The target was cysteine desulfurase from Bombilactobacillus, possibly a single domain of it.

Target sequence: MAKTAHVLGDSNWYRVNPKIKVYSLMDRGFQTSPKGNFLLQQPISGNSPYSASYQLKIRIQQDLQNLRMDTTDEHGLQIINIFKLKDKEQVIEQYNFAIADLVEREILELVKK

Starting nanobody, numbered sequentially along the chain: QVQLVEYGGGSVQAGGYLRLSCVASGSILSFLFMGWYRQAPGKERELVASISVVEIINYADSVKGRFTISRDNAKNTVYLQMNSLKPEDTAVYYCAAIGRRSPRDRYWGQGTQVTVSS

Co-folded model of the target and the binder:
């Protein structure tokens, strides 16, 4: 966990948005743990039954500052570089959509270079 | 519905540059992101560059460092500056816009030809 994070293969880095509200996390579908940490697990492989499935996994600690971001297999166990997949186009599009949505909702913030 | 029109395609020698424009018939603030795709003969359409309403930018590896995407909200226009052009960049370039509801809420332009000769 760190105060900035990125997904393997993505050159863009993110932090928790300083304006973050807990209700935005709940509305977006983050789940809470007993320790107050927040977890999002979202499919990013579309809805084709013939495609491999992948997930976007985002963890935000209860401090609302420390986070981790991963793209994984469908079970959330193995980290996958989605940018190196053979048939990567739809996976990357769904990933990019999800990240843009999280930034628009003021959950994440792009770290400016 | 929203219409996207591409401008700025043409023929150029390798090492040259072109600037593409995509003009939307309505406000581009209504889209979560916009981008450029390209399709060469016999190949699948591929993402070249995208820019979100909050200015998250992504590039294909093959164009990173050579192409720059930008947006002008007042003109409802997205640009692609293409530098150090290579024959491999020859393709029809399509503007795309993606609405806020889902990745499938997508609109396409008619495309503009870019030809890079060696």
């Amino acid at each position: 966990m760190a105060k900035t994070a990125h997904v393997l293969g993505d050159s863009n880095w993110y932090r928790v948005n300083p304006k973050i509200k807990v209700y935005s996390l709940m509305d977006r579908g983050f789940q809470t743990s007993p320790k107050g940490n927040f977890l999002l697990q979202q499919p990013i492989s579309g809805n084709s039954p013939y495609s491999a499935s992948y997930q976007l996994k985002i963890r935000i600690q209860q401090d609302l500052q420390n986070l981790r971001m991963d793209t994984t297999d469908e079970h959330g166990l193995q980290i996958i570089n989605i940018f190196k997949l053979k048939d990567k186009e739809q996976v990357i599009e769904q990933y990019n959509f999800a990240i843009a949505d999280l930034v628009e909702r003021e959950i994440l913030e792009l770290v400016k270079k | 519905q929203v219409q996207l029109v591409e401008y700025g395609g043409g023929s150029v020698q390798a090492g040259g540059y072109l600037r593409l424009s995509c003009v939307a018939s309505g406000s581009i603030l209504s889209f979560l992101f916009m981008g450029w795709y390209r399709q060469a003969p016999g190949k699948e359409r591929e993402l070249v560059a995208s820019i979100s309403v909050v200015e998250i930018i992504n590039y294909a590896d093959s164009v990173k460092g050579r192409f720059t995407i930008s947006r002008d909200n007042a003109k409802n226009t997205v640009y692609l500056q293409m530098n150090s052009l290579k024959p491999e960049d020859t393709a029809v370039y399509y503007c795309a816009a993606i609405g806020r509801r889902s990745p499938r809420d997508r609109y396409w332009g008619q495309g503009t030809q870019v030809t890079v000769s060696s």

Every structure and binding outcome here was computed, and none was measured.

Once p.Ile98Lys was introduced into CDR3 of the starting design, the nanobody became a weaker predicted binder. Ile98 had rested against the target's Phe97, whereas the lysine variant could not be docked with confidence. A long, charged side chain may have been a poor neighbour for that ring. The starting design remained the template.

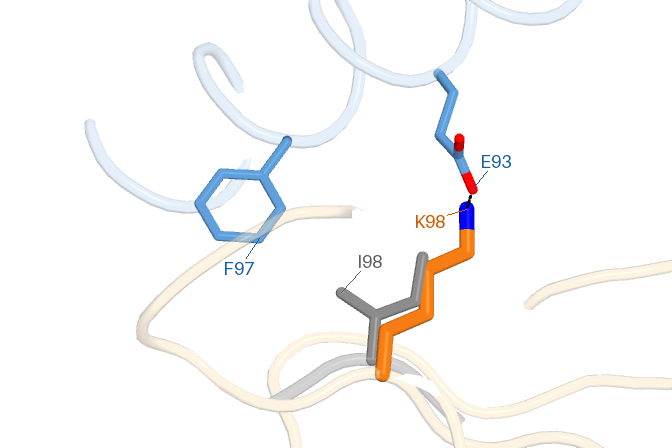
The p.Ile98Lys substitution near target Glu93 and Phe97, with the old side chain in gray, the new one in orange and target residues in blue. The close-ups each come from a single predicted structure, whose polar contacts are dashed; the description keeps to bonds found in a majority of the models.

The predicted change in binding for p.Leu32Phe, in CDR1, was an increase. Leucine had covered Phe97 and Ala100 on a target helix, and phenylalanine kept both while also reaching Asp101. The binder's Val54 picked up Ala100 too. The broader ring probably covered this largely nonpolar patch more fully, and the variant became the template.

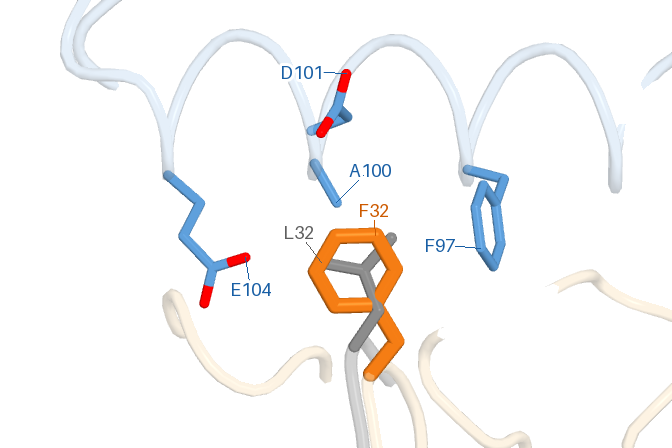
The p.Leu32Phe substitution with target Phe97, Ala100, Asp101 and Glu104.

Modelled binding with p.Phe33Met, p.Arg100Ser and p.Arg106Leu together worsened sharply. In CDR1, Phe33 had lain against target Asn96, Phe97 and Ala100, while in CDR3, Arg100 and Arg106 had formed salt bridges with target Glu104 and Glu93, respectively. No reliable pose emerged without them. Removing a ring and two ion pairs at once left the blame unassigned, and all three substitutions were dropped.

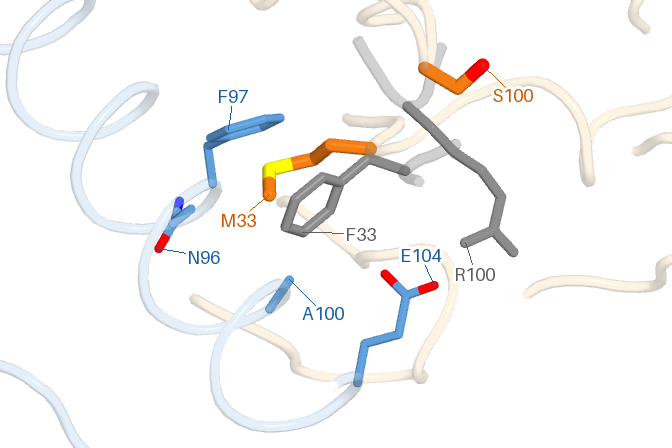
The p.Phe33Met and p.Arg100Ser substitutions with target Asn96, Phe97, Ala100 and Glu104.

Against the target, the p.Ser52Ala form was predicted to perform better than the template. This CDR2 position only grazed the target's Ala100, before and after. Elsewhere, the binder's Ile56 gained contact with target Tyr14, although framework Glu44 and Glu46 came close to like charges on target Asp87 and Glu89. Shedding a hydroxyl beside a methyl group may have helped, but the contacts offered no clear explanation. The alanine was carried forward.

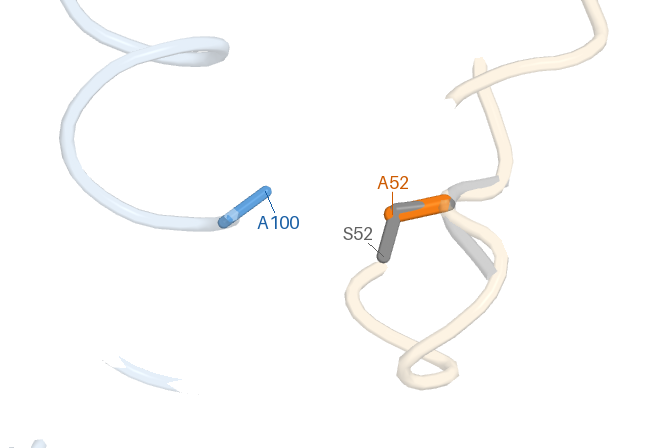
The p.Ser52Ala substitution beside target Ala100.

Under p.Phe33His, predicted affinity went down steeply. Of the three target residues that phenylalanine had touched, histidine kept Phe97 and gave up Asn96 and Ala100. The binder's Phe32, Ile56 and Pro103 also lost target Ala100, Tyr14 and Gln94, respectively. The smaller, more polar ring apparently fitted poorly enough to unsettle all three loops, and the template was unchanged.

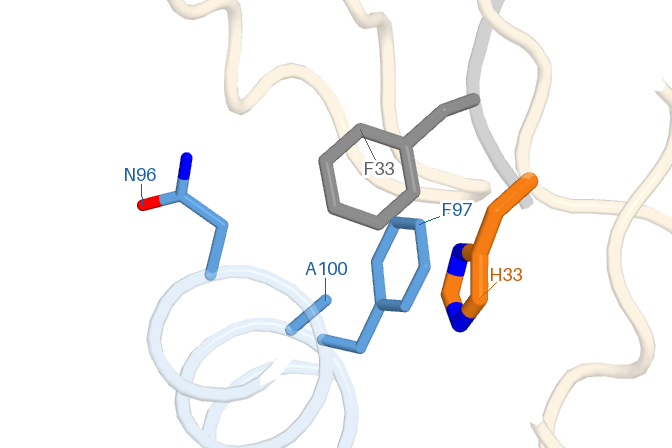
The p.Phe33His substitution with target Asn96, Phe97 and Ala100.

With p.Glu55Gly in CDR2, the nanobody likely ranked above the template as a binder. The glutamate's salt bridge to target Lys112 gave way to a glancing contact with Leu110, while the binder's Phe32 drew away from target Glu104 and its Ile98 from target Phe97. Those losses did not account for a gain. Glycine may have eased the loop's conformation, or removed an unhelpful negative charge near an acidic surface. This variant became the template.

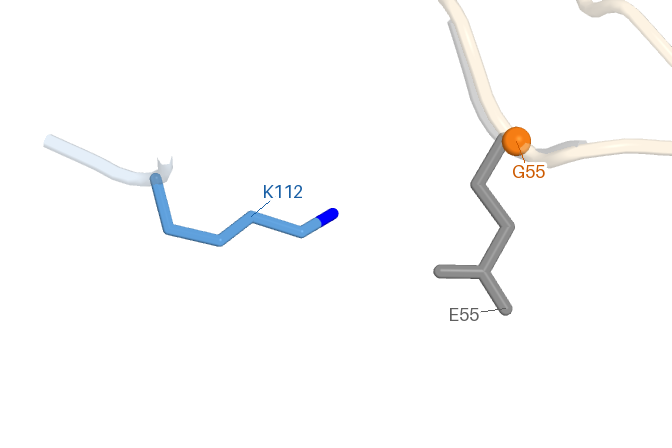
The p.Glu55Gly substitution with target Lys112.

Once p.Arg100Met was introduced, the nanobody became a much weaker binder in the prediction. The salt bridge to target Glu104 vanished, and methionine merely brushed Phe97. Since methionine preserves much of arginine's length, the missing charge was the likely cause. The substitution was discarded.

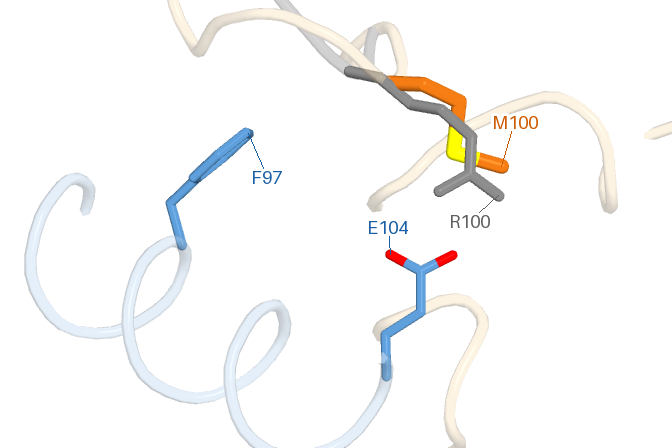
The p.Arg100Met substitution with target Phe97 and Glu104.

The computed change in binding for p.Pro103Arg, in CDR3, was a decrease. Proline had sat snugly against target Glu93, Gln94 and Phe97, while arginine only skimmed Phe97, Asp101 and Glu104. The binder's Ile98 regained Phe97 and its Glu46 moved clear of Glu89, but the framework lost hydrogen bonds from Tyr37 to target Glu93 and from the Leu47 backbone to target Glu89. Proline's compact, rigid ring probably helped seat the loop in a way that another positive charge could not, and it stayed.

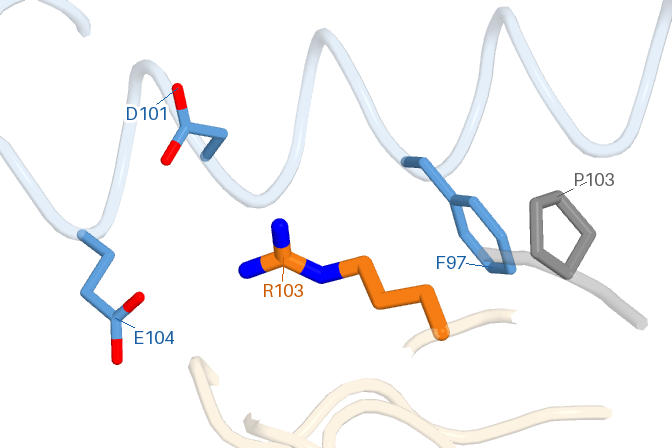
The p.Pro103Arg substitution with target Phe97, Asp101 and Glu104, showing the old binder laid onto the new pose.

Predicted binding with p.Arg100Gly worsened greatly. Glycine made no lasting contact in place of the bridge to target Glu104. The binder's Tyr37 also lost its hydrogen bond to Glu93, and a new one from binder Asn58 to target Asn96 evidently did not compensate. This again pointed to the ion pair, so the template kept its arginine.

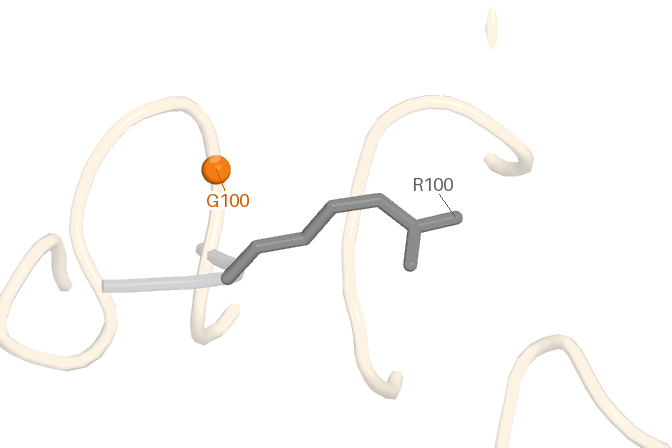
The p.Arg100Gly substitution, with the old binder laid onto the new pose and no target residue close enough to draw.

The p.Arg104Asn form, altered in CDR3, was predicted to perform on a par with the template. Arginine had leaned on the target's Asn47, and the shorter asparagine found no consistent partner. That contact seemed dispensable, but the substitution was not adopted at this step.

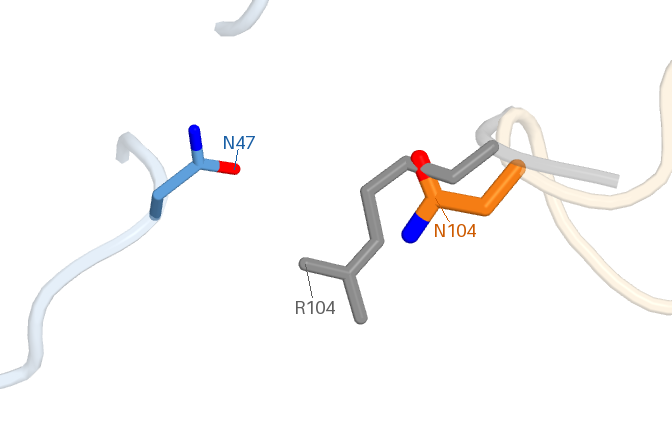
The p.Arg104Asn substitution near target Asn47.

Under p.Ile98Asn, modelled affinity held steady. Isoleucine by now made only marginal contact with target Phe97, whereas asparagine settled against it, and framework Asp61 gained a salt bridge to target Lys84. A neutral polar residue was thus tolerated, suggesting that lysine's earlier trouble lay in its charge or length. The template retained Ile98.

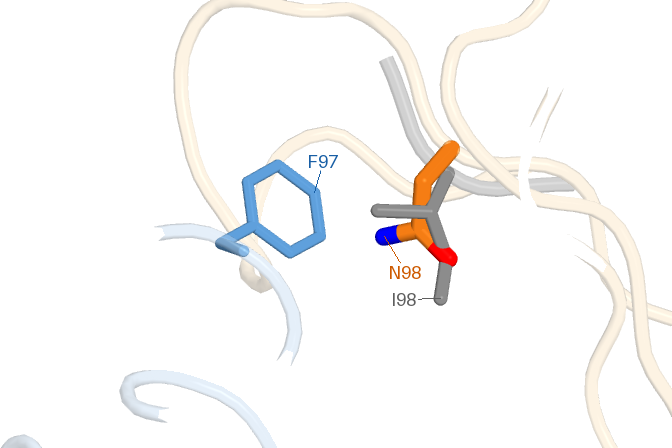
The p.Ile98Asn substitution beside target Phe97.

With p.Phe33Leu, the nanobody likely ranked far below the template as a binder. Leucine held target Asn96 and Phe97 but lost Ala100, as did the binder's Phe32 and Ile56. There were gains, with binder Phe32 reaching Glu104, Asn58 hydrogen bonding to Asn96 and Ile98 meeting Phe97, but these were apparently insufficient. Hydrophobicity alone did not seem to satisfy position 33, and leucine was set aside.

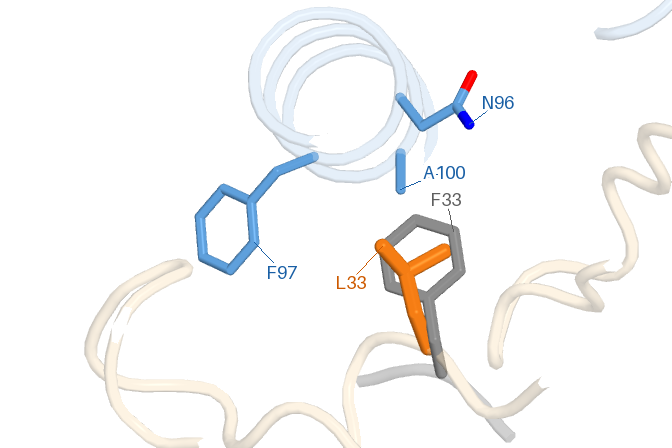
The p.Phe33Leu substitution with target Asn96, Phe97 and Ala100.

Once p.Arg100Gln was introduced, the nanobody became a far weaker predicted binder. Glutamine did not engage the target stably, and both the bridge to Glu104 and the hydrogen bond from binder Tyr37 to Glu93 disappeared. Nonpolar, minimal and polar replacements had now all fared badly, which argued for a long, positively charged side chain here. Arg100 remained.

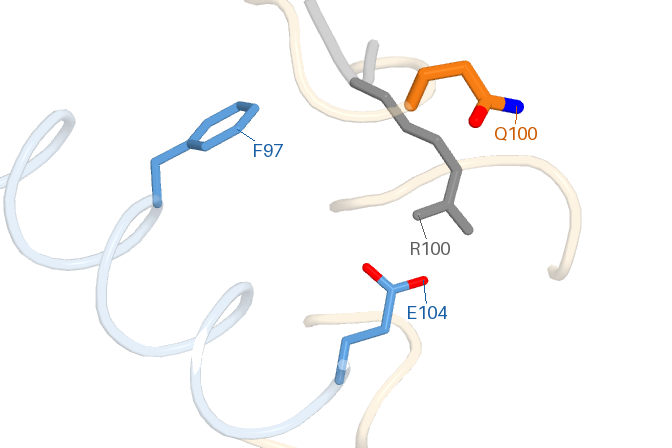
The p.Arg100Gln substitution with target Phe97 and Glu104.

The predicted change in binding for p.Ala52Met, p.Val54Thr and p.Ile57Met, made together in CDR2, was a large decrease. Ala52 had been just within reach of target Ala100, Val54 had nestled against Ala100, Val103 and Glu104, and the Ile57 backbone had hydrogen bonded to Asn12. The variant's placement on the target was uncertain. Crowding at 52 or a hydroxyl in the nonpolar contact at 54 could have been responsible, but the effects were not separable. None was retained.

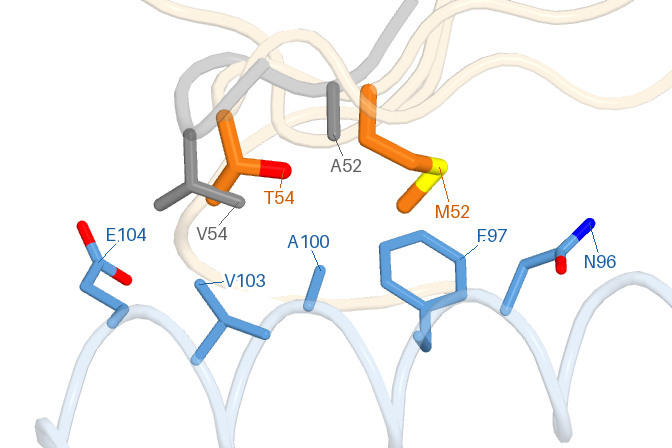
The p.Val54Thr and p.Ala52Met substitutions with target Asn96, Phe97, Ala100, Val103 and Glu104.

Computed binding with p.Phe33Ile, p.Asn58Tyr and p.Arg104Asn together improved. In CDR2, Tyr58 traded asparagine's hydrogen bond to target Asn12 for packing against Phe83, Ile92 and Asn96. Ile33 kept only target Phe97, and Asn104 let go of target Asn47. Elsewhere, binder Phe32 reached Glu104, Tyr37 lay against Glu93, and Asp61 bridged to Lys84. Because p.Arg104Asn alone had been neutral and Ile33 touched less than its predecessor, the tyrosine's new hydrophobic contacts were a plausible source of the gain, though no variant isolated them. All three entered the template.

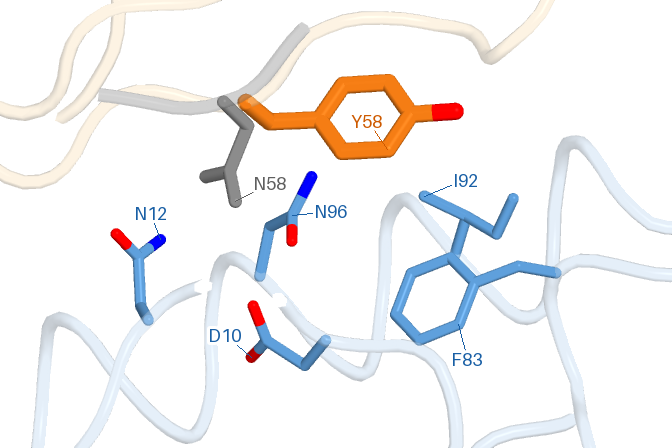
The p.Asn58Tyr substitution with target Asp10, Asn12, Phe83, Ile92 and Asn96.

The p.Ile33Val form was predicted to perform far worse than this template. Valine, shorter by one carbon, no longer held contact with target Phe97 or any other residue. Reaching that ring seemed necessary, although histidine and leucine had shown that touching it was not enough. Isoleucine was kept.

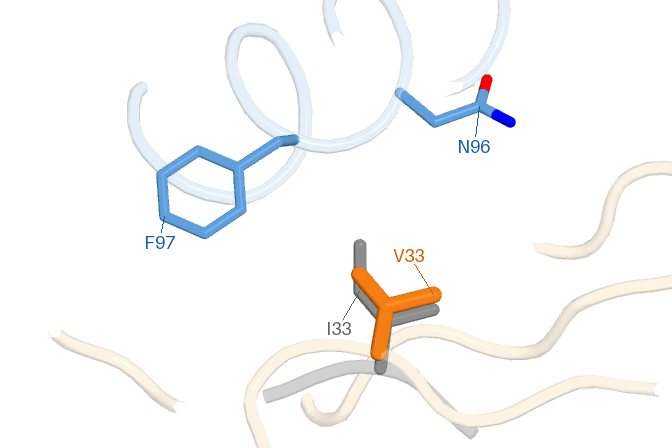
The p.Ile33Val substitution near target Asn96 and Phe97.

Under p.Ser102Gly, in CDR3, expected affinity held steady. Serine and glycine each lay at the fringe of target Phe97, and the binder's Ile33 gained contact with Asn96. The hydroxyl appeared to contribute little, and the template stood.

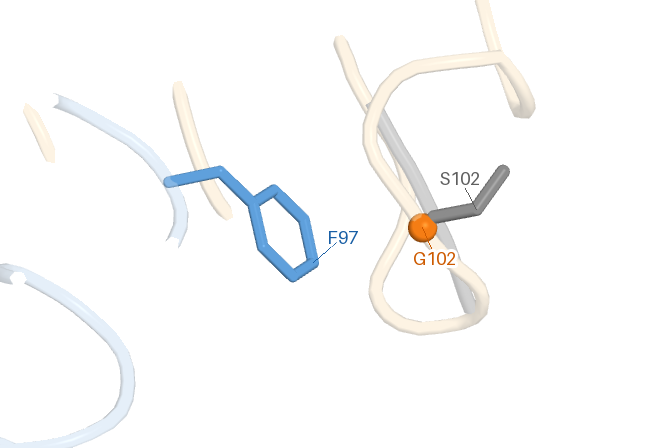
The p.Ser102Gly substitution beside target Phe97.

With p.Arg106Lys, the nanobody likely ranked alongside the template as a binder. Lysine preserved the salt bridge to target Glu93, suggesting that either positive group could serve there. With no advantage to the exchange, Arg106 stayed.

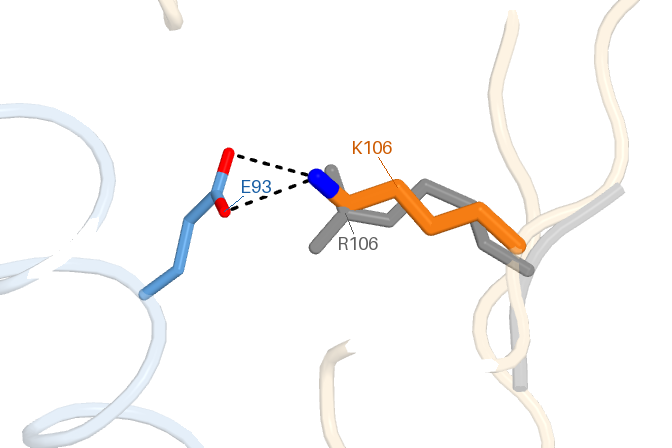
The p.Arg106Lys substitution with target Glu93.

The best design therefore carried p.Leu32Phe, p.Phe33Ile, p.Ser52Ala, p.Glu55Gly, p.Asn58Tyr and p.Arg104Asn. It was predicted to bind far better than the starting nanobody, with a confidently modelled interface.

Final sequence: QVQLVEYGGGSVQAGGYLRLSCVASGSILSFFIMGWYRQAPGKERELVASIAVVGIIYYADSVKGRFTISRDNAKNTVYLQMNSLKPEDTAVYYCAAIGRRSPNDRYWGQGTQVTVSS

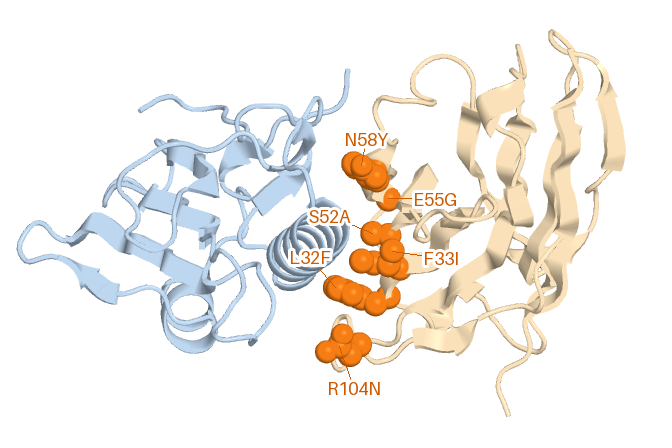
The whole final complex, with the target in pale blue, the binder in pale orange and side chains that differ from the start as orange spheres.

Overall, the predictions favored a binder that covered the target helix around Phe97, Ala100 and Val103 with well-fitted nonpolar side chains and met its flanking glutamates with positive charges. On the binder, that meant an aromatic ring at 32, proline at 103, and Val54 and Ile56 in support. Position 33 accepted phenylalanine, or isoleucine in the company of Tyr58, which reached target Phe83 and Ile92. Arg100 was strongly favored opposite target Glu104, while arginine or lysine at 106 suited Glu93. Framework Tyr37, Leu47 and Asp61 added polar links to target Glu93, Glu89 and Lys84.

The predictions also favored alanine at binder position 52 and glycine at 55, and tolerated asparagine at 98 and 104 and glycine at 102. They argued against a neutral residue at 100, histidine, leucine or valine at 33, and extra positive charge at 98 or 103.